Designing a nanobody against a DUF3887 protein

How does a binder hold on to a helical surface where acidic side chains lie close to nonpolar ones? Carboxylates are costly to take out of water unless they find polar partners, while the hydrocarbon beside them is best covered by something of matching shape. This is the problem posed by a site on the target, a DUF3887 domain-containing protein from Bacteroidaceae. The binder is a 113-residue nanobody.

Target sequence, which may be one domain of the protein: MKQMMLLICCLLPIFSSCSSDESSTANFTVRYQEHSPWTIDPAIVETILEYQDQQQLINNSIPITIDHAELTDEDLRDMAMQAAGQAFQNMEKYDYNQVIRDAGLSVSEPVTLTISYQVGLIGNWGDDFISYVSFPLKINLQ

Starting nanobody: QVQLVESGGGLVQPGRSLRLSCAASGYTISGRIMAWYRQAPGKQRELVASIFRSGLTKYADSVKGRFTISRDNGKNTVYLQMNSLKPEDTAVYYCNVPFRDYWGQGTQVTVSS

The predicted pose of the binder on its target:
């Protein structure tokens, strides 16, 4: 049965039964959204973000591929979740206390810095950002 | 290939001023953290000044009030204005891209009467 269907597919150019491995890729960008506490030295937040940028953890393209051609909004949200998970896993590999110390910075007392990121798509002309999901990274600074 | 070229060093008397320049190529400094370090003979390299994306600046205690870091994004260049120079400021001065191993050859500053 399958062998005959393959032969028929190859001989009939109008057939729709031949499998095609259609897939779609969306290139997600992770970018800074906000942080808390707002009272933290802004140099600390800037230092962490600059480090993340230079490690290609933010403001960089994260390709996500799924195995069908038409992308719904639900598909895009699920793909953005996957990109967020990858970004979070890569972000938590780094020692951010060492990052700020290397920049000559410190905190006067222990604090949990929470940085929130949004994950989305940049429009065709580079002037729009469509956010699908957000995620936090918590950093215990000492 | 990233290249950082420091210039503006020299021999000056105590109390005088110098302005160092760091021209970057192969790397865009706009929106980035940039820093100056110095290394005196027999000492480890030490952070002198940093300039942040926001324009915020930070300084080592030993140079606060005397040194000013700045940049010109149009020239892709970072500056260090050094006023009221002291003999203990004698060192080779380097600019650096924080979190990357990008260093220039440095420029010698000697403060001596």
């Amino acid at each position: 049965m399958k062998q005959m269907m393959l032969l028929i597919c190859c001989l009939l150019p109008i057939f729709s039964s031949c499998s095609s491995d259609e897939s779609s890729t969306a290139n997600f960008t992770v970018r800074y959204q906000e942080h808390s506490p707002w009272t933290i030295d802004p140099a600390i937040v800037e230092t962490i973000l600059e480090y993340q940028d230079q490690q290609q953890l933010i403001n960089n393209s994260i390709p996500i591929t799924i195995d069908h051609a038409e992308l719904t909004d639900e598909d895009l949200r699920d793909m953005a979740m996957q990109a967020a998970g990858q970004a979070f896993q890569n972000m938590e590999k780094y020692d951010y206390n060492q990052v700020i110390r290397d920049a000559g910075l410190s905190v006067s007392e222990p604090v949990t810095l929470t940085i929130s990121y949004q994950v989305g798509l940049i429009g065709n002309w580079g002037d729009d950002f469509i956010s699908y999901v957000s995620f936090p990274l918590k950093i215990n600074l000492q | 290939q990233v290249q950082l070229v420091e210039s503006g060093g020299g021999l000056v008397q105590p109390g005088r001023s110098l302005r160092l320049s760091c021209a970057a190529s192969g790397y865009t400094i706009s929106g980035r953290i940039m820093a100056w370090y110095r290394q005196a003979p027999g000492k480890q390299r030490e952070l002198v000044a940093s300039i942040f994306r926001s324009g915020l600046t930070k300084y080592a205690d030993s140079v606060k009030g005397r040194f000013t870091i700045s940049r010109d994004n149009g020239k892709n260049t970072v500056y260090l204005q050094m006023n009221s120079l002291k003999p203990e400021d004698t060192a080779v001065y380097y600019c650096n891209v924080p979190f990357r191993d990008y260093w220039g050859q440095g420029t010698q500053v000697t403060v001596s009467s």

All structures and binding changes here are computed predictions, not experimental observations. Residues are numbered sequentially along each chain, without an antibody numbering scheme.

In the starting model, the binder's CDR1 loop meets target Thr47, Glu50 and Asp53. CDR2 lies against target Asp41, Ala43, Glu46 and Leu105, and CDR3 against target Thr47, Glu50, Tyr51, Gln54 and Val99. Each mutant is made from, and compared with, the best design so far, called the reference.

1. If the reference acquires Val97Leu, which way does binding move? Probably nowhere; the prediction stays flat. Val97, in CDR3, only grazes target Gln54, and the longer leucine finds no steady partner. Binder Phe99 also loses its packing against target Glu50, at no evident cost. The extra carbon seems to add nothing to the interface, and valine stays.

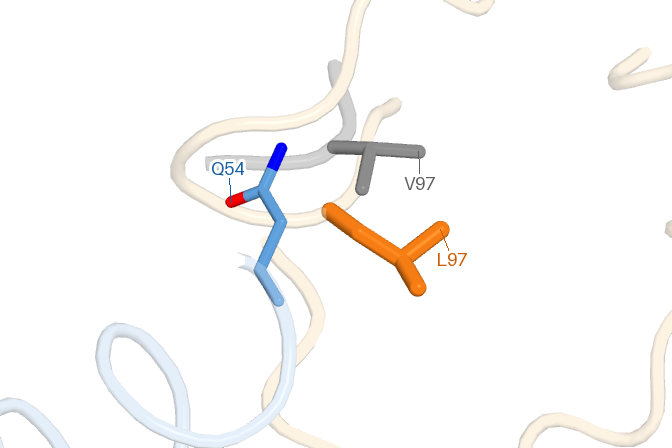
Val97Leu beside target Gln54, with the old side chain in gray, the new one in orange and the target in blue. In every panel, a dashed line is a polar contact in that particular model; a bond that most other predictions lack is treated as absent in the text.

2. Does Arg100Pro impair binding? Yes, predicted binding is impaired. Arg100, in CDR3, rests against target Gln54, whereas the mutant cannot be placed reliably on the target. Proline restricts the backbone and removes its amide hydrogen, so the trouble may lie in the shape of the loop rather than the loss of arginine. The mutation is dropped.

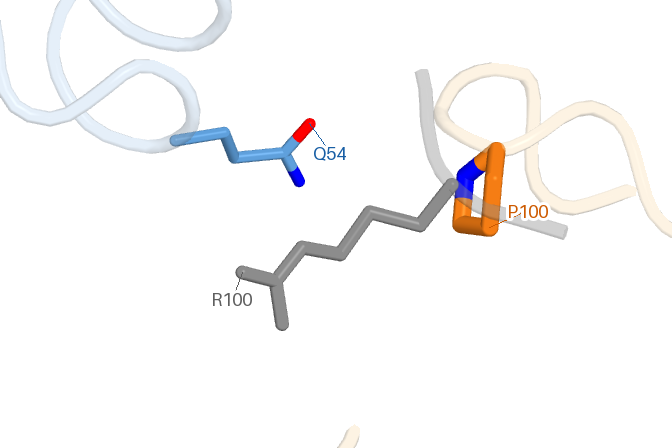
Arg100Pro, shown with target Gln54.

3. What is the verdict on Phe52Met: tighter, looser or the same? Looser, by prediction. The ring of Phe52, in CDR2, lies against target Ala43, Glu46 and Leu105, and with methionine the binding arrangement becomes uncertain. Methionine is also nonpolar, but a flexible chain probably covers this patch less well than a broad, rigid ring. The reference keeps Phe52.

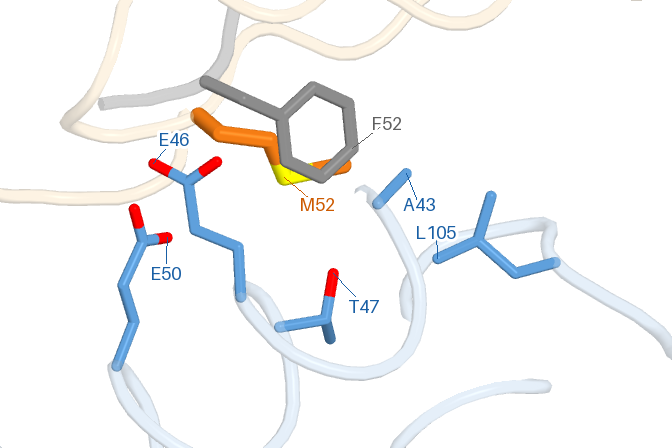
Phe52Met among target Ala43, Glu46, Thr47, Glu50 and Leu105.

4. Would Phe52Val + Phe99Trp be a step backward? Yes, modelled binding worsens. The pair shrinks the CDR2 side chain at 52 and enlarges the CDR3 ring that sits against target Thr47, Glu50, Tyr51 and Val99. No dependable complex emerges. Valine may leave a gap and tryptophan may crowd its neighbours, but their effects cannot be separated here. Neither is kept.

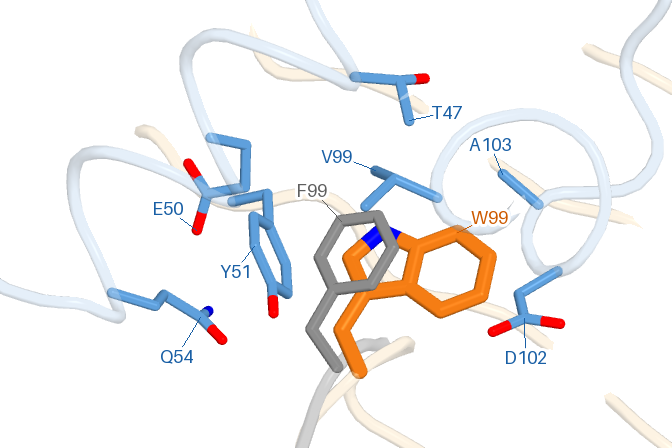
Phe99Trp, laid onto the reference's pose, with target Thr47, Glu50, Tyr51, Val99 and their neighbours.

5. True or false: Leu56Ile costs the binder some of its binding? False; it is predicted to gain. Leu56, in CDR2, touches target Ala43, while isoleucine touches the adjacent Pro42. The two side chains are the same size, but isoleucine branches nearer the backbone, which may fit better against the nonpolar proline ring. This mutant becomes the reference.

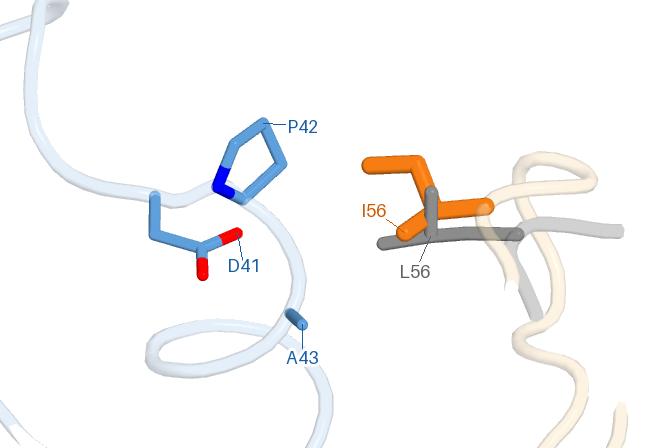
Leu56Ile beside target Asp41, Pro42 and Ala43.

6. Suppose the reference takes on Arg32Asn: where does binding go? Steeply downward, the prediction says. In this reference, Arg32 of CDR1 forms a salt bridge with target Glu50, and the mutant has no well-defined position on the target. Asparagine is short and neutral, so it probably lacks both the reach and the charge that this carboxylate favors. Arg32 stays.

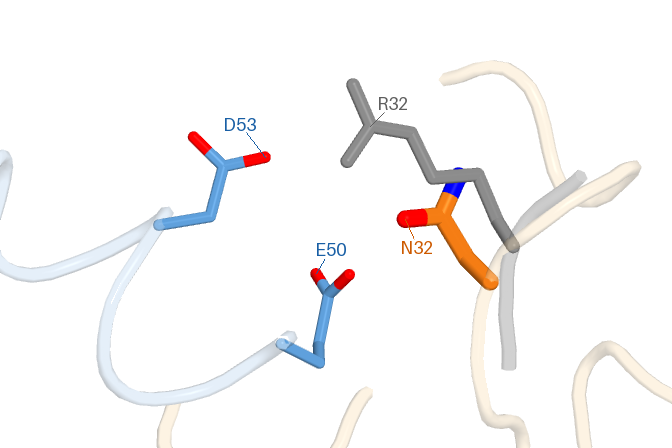
Arg32Asn with target Glu50 and Asp53.

7. Does Ile33Thr + Arg53Leu impair binding? Yes, and the predicted loss is large. Ile33, in CDR1, lies against target Thr47 and Glu50, while Arg53, in CDR2, makes a backbone hydrogen bond to target Glu46. The mutant's placement is too uncertain to read new contacts. Threonine offers less nonpolar surface, and leucine removes a positive charge near an acidic helix; either could contribute. Both are discarded.

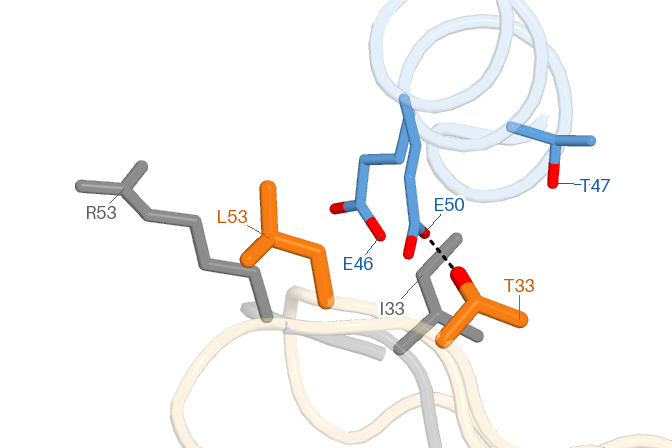
Ile33Thr + Arg53Leu with target Glu46, Thr47 and Glu50.

8. Is binding tighter, looser or the same with Gly31Asn + Arg100Ser? Tighter, as computed. Position 31, in CDR1, has no steady contact with the target before or after. At position 100, serine only brushes the target Gln54 that arginine rested against. These contacts do not explain the gain, and neither mutation can claim it alone, though arginine is evidently dispensable at 100. Both pass into the reference.

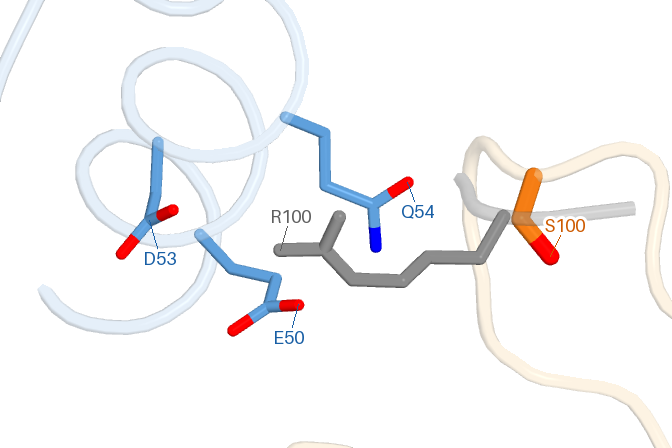
Arg100Ser with target Glu50, Asp53 and Gln54.

9. Would Pro98Met set the binder back? No, it is a predicted step forward. Pro98, in CDR3, makes a backbone hydrogen bond to target Gln54, and methionine exchanges this for packing against target Ala103. A long, flexible side chain plausibly reaches nonpolar surface that proline cannot, and a freer backbone may also help. Met98 is carried forward.

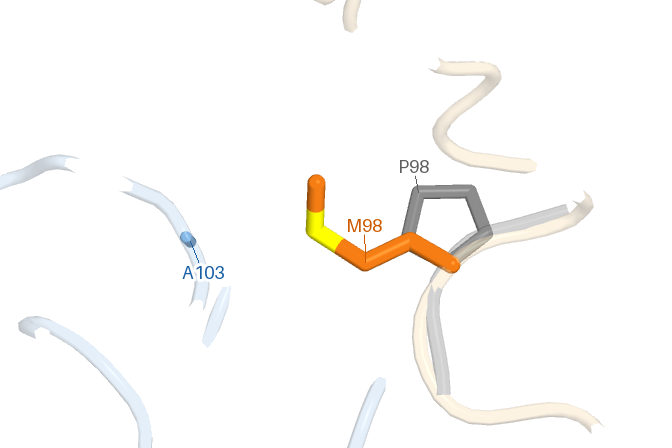
Pro98Met beside target Ala103.

10. True or false: Phe99Glu gives up some binding? True, a great deal is predicted to be lost. Binder Phe99 nestles among target Thr47, Glu50, Tyr51 and Val99, and with glutamate no reliable complex is found. The mutation removes a large nonpolar surface and would put a negative charge near target Glu50, both likely penalties. The reference is unchanged.

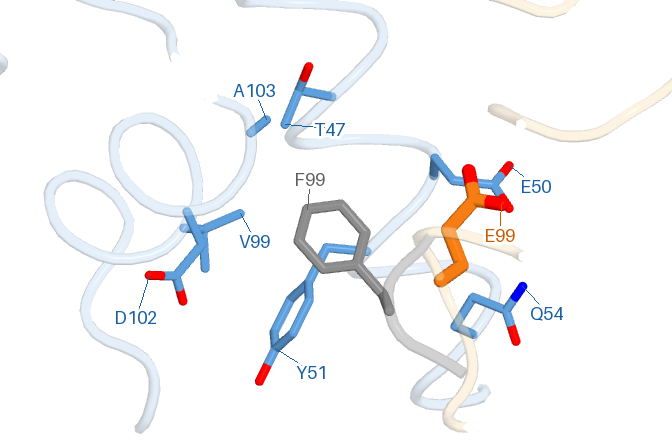
Phe99Glu, laid onto the reference's pose, with target residues including Thr47, Glu50, Tyr51, Val99 and Asp102.

11. If Phe99Gly enters the reference, which way does binding move? Far downward, in the prediction. Glycine has no side chain to replace the ring's contacts, and the binder's position is again unresolved. Since no charge is introduced, lost packing may be damaging enough by itself, although glycine could also loosen the loop. Phe99 is retained.

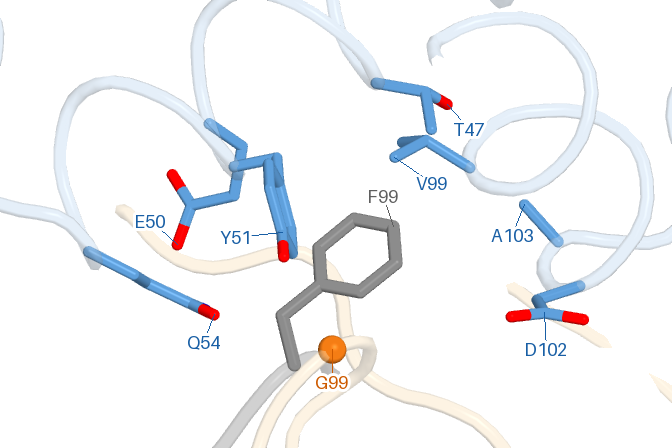
Phe99Gly with target Thr47, Glu50, Tyr51, Val99 and nearby residues.

12. Does Phe99Leu impair binding? No, expected binding is left about intact. Leucine keeps the contacts with target Tyr51 and Val99, gives up Thr47 and Glu50, and adds Asp102. Elsewhere, binder Met98 gains a backbone hydrogen bond to target Gln54, while the binder's framework Leu47 loses touch with target Ala103. Set beside glutamate and glycine, this suggests that position 99 needs well-fitting nonpolar bulk, which need not be aromatic. With no clear gain, the reference keeps phenylalanine.

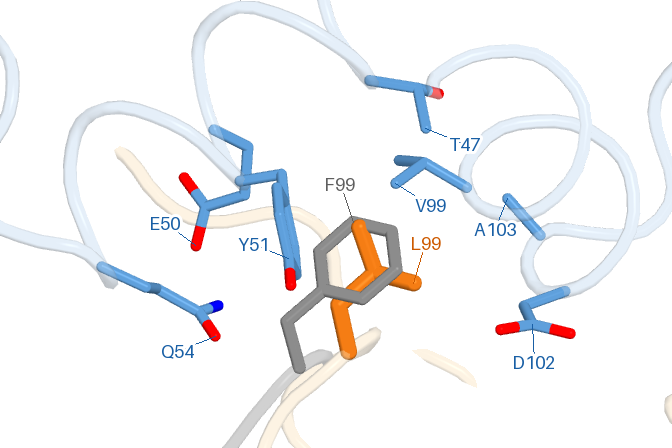
Phe99Leu with target residues including Thr47, Glu50, Tyr51, Val99 and Asp102.

13. What is the verdict on Ile33Val: tighter, looser or the same? Tighter, in the model. Isoleucine lies against target Thr47 and Glu50. Valine, one carbon smaller, lets go of Thr47, stays against Glu50 and adds a backbone hydrogen bond to it. Binder Tyr27 also gains a hydrogen bond to target Gln54. Trimming the side chain may let CDR1 settle where its polar groups pair better. This mutant is the new reference.

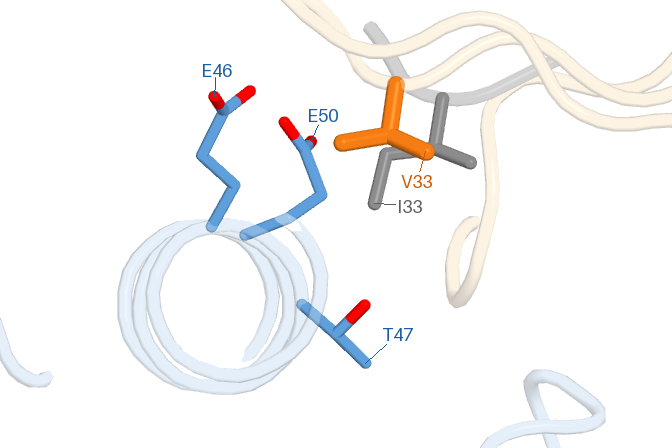
Ile33Val beside target Glu46, Thr47 and Glu50.

14. Would Arg32Thr be a step backward? Yes, predicted binding worsens sharply. Here Arg32 forms salt bridges with target Glu50 and Asp53, whereas threonine scarcely reaches Glu50. Binder Phe52 picks up a contact with target Thr47, but this does not make up the loss. As with asparagine, a short polar side chain appears to be no substitute for a long, positive one. Arginine remains.

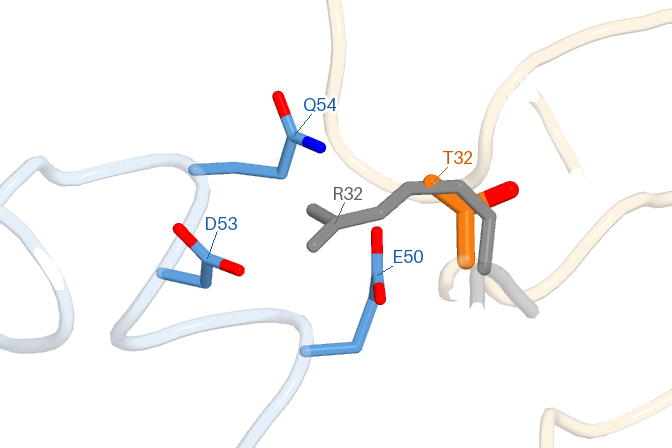
Arg32Thr with target Glu50, Asp53 and Gln54.

15. True or false: Ile56Lys + Met98Phe costs the binder some binding? True, and the computed loss is heavy. In the reference, Ile56 meets target Pro42 and Met98 meets target Ala103; the mutant yields no trustworthy arrangement. Lysine brings charge to a nonpolar contact, and phenylalanine may be too broad and stiff for the space methionine occupies. Which matters more is unknown, and neither is adopted.

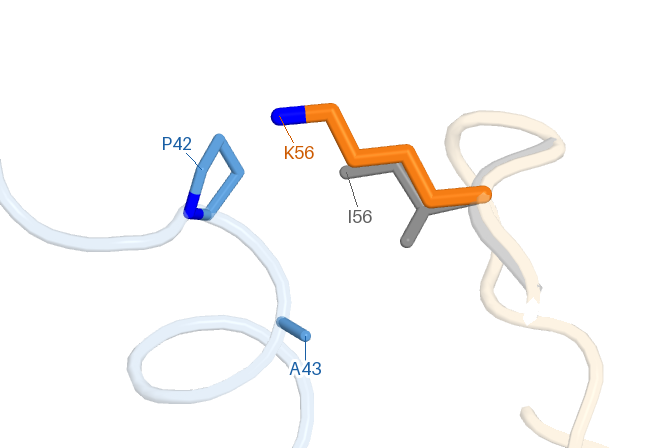
Ile56Lys, laid onto the reference's pose, with target Pro42 and Ala43.

16. If the reference acquires Arg32Val + Phe99Leu, where does binding head? A long way down, by prediction. Valine cannot form the salt bridges of Arg32 to target Glu50 and Asp53, and leucine replaces a ring that now touches target Thr47, Glu50, Tyr51, Gln54 and Val99. The new contacts cannot be assigned with confidence. Leucine alone is tolerated in an earlier reference, while both single replacements of Arg32 are very costly, so Arg32Val is the likelier cause, though it is not tested alone. The reference stands.

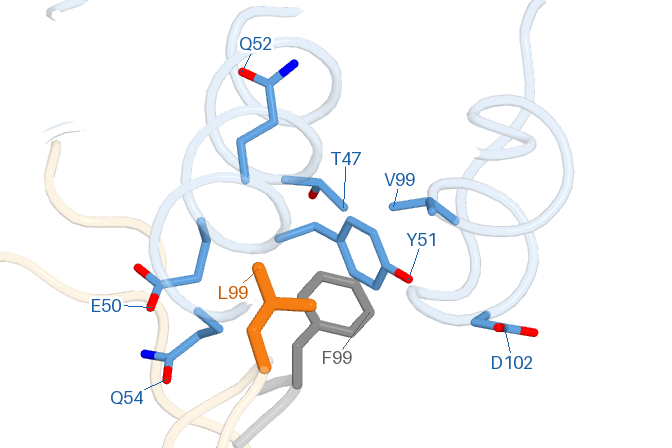
Phe99Leu, laid onto the reference's pose, with target Thr47, Glu50, Tyr51, Gln54, Val99 and their neighbours.

The best design overall is mutant 13, which carries Gly31Asn + Ile33Val + Leu56Ile + Pro98Met + Arg100Ser. It is predicted to bind far better than the starting nanobody, and its interface is modelled with confidence.

Final nanobody: QVQLVESGGGLVQPGRSLRLSCAASGYTISNRVMAWYRQAPGKQRELVASIFRSGITKYADSVKGRFTISRDNGKNTVYLQMNSLKPEDTAVYYCNVMFSDYWGQGTQVTVSS

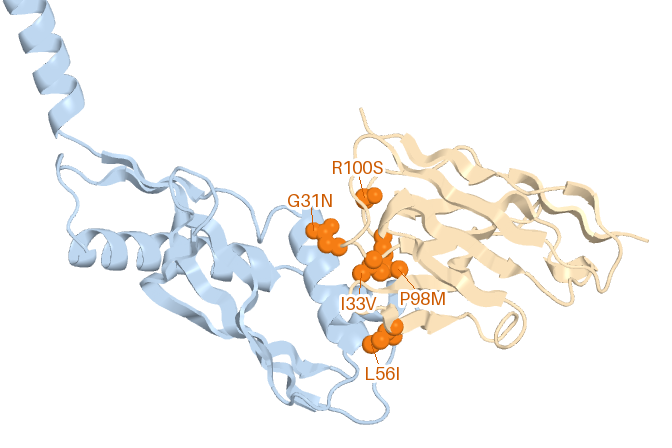
The whole final complex, with the target in pale blue, the binder in pale orange and the side chains that differ from the start as orange spheres.

What, then, does this target want? Along its acidic surface, the predictions favor positive charges and hydrogen bonds that reach the carboxylates. Binder Arg32, paired with target Glu50 and Asp53, is the clearest case. Binder Lys58 pairs with target Asp41, binder Arg53 and Ser54 hydrogen-bond to target Glu46, and binder Tyr27 bonds to the neutral target Gln54, although no mutant tests these residues individually.

For packing, the predictions favor nonpolar side chains of particular shapes. Binder position 52 prefers phenylalanine over target Ala43 and Glu46, and position 99 takes phenylalanine or leucine against target Tyr51 and Val99. A compact valine suits position 33 beside target Glu50, isoleucine suits 56 against target Pro42, and methionine at 98 joins binder Leu47 on target Ala103. Asn31 and Ser100 of the binder are favored as a pair, for reasons the contacts leave open.

The predictions argue against short, neutral residues at binder position 32, methionine at 52, glutamate or glycine at 99, and proline at 100. Phe52Val + Phe99Trp, Ile33Thr + Arg53Leu and Ile56Lys + Met98Phe are also best avoided, though the evidence counts against them only as pairs.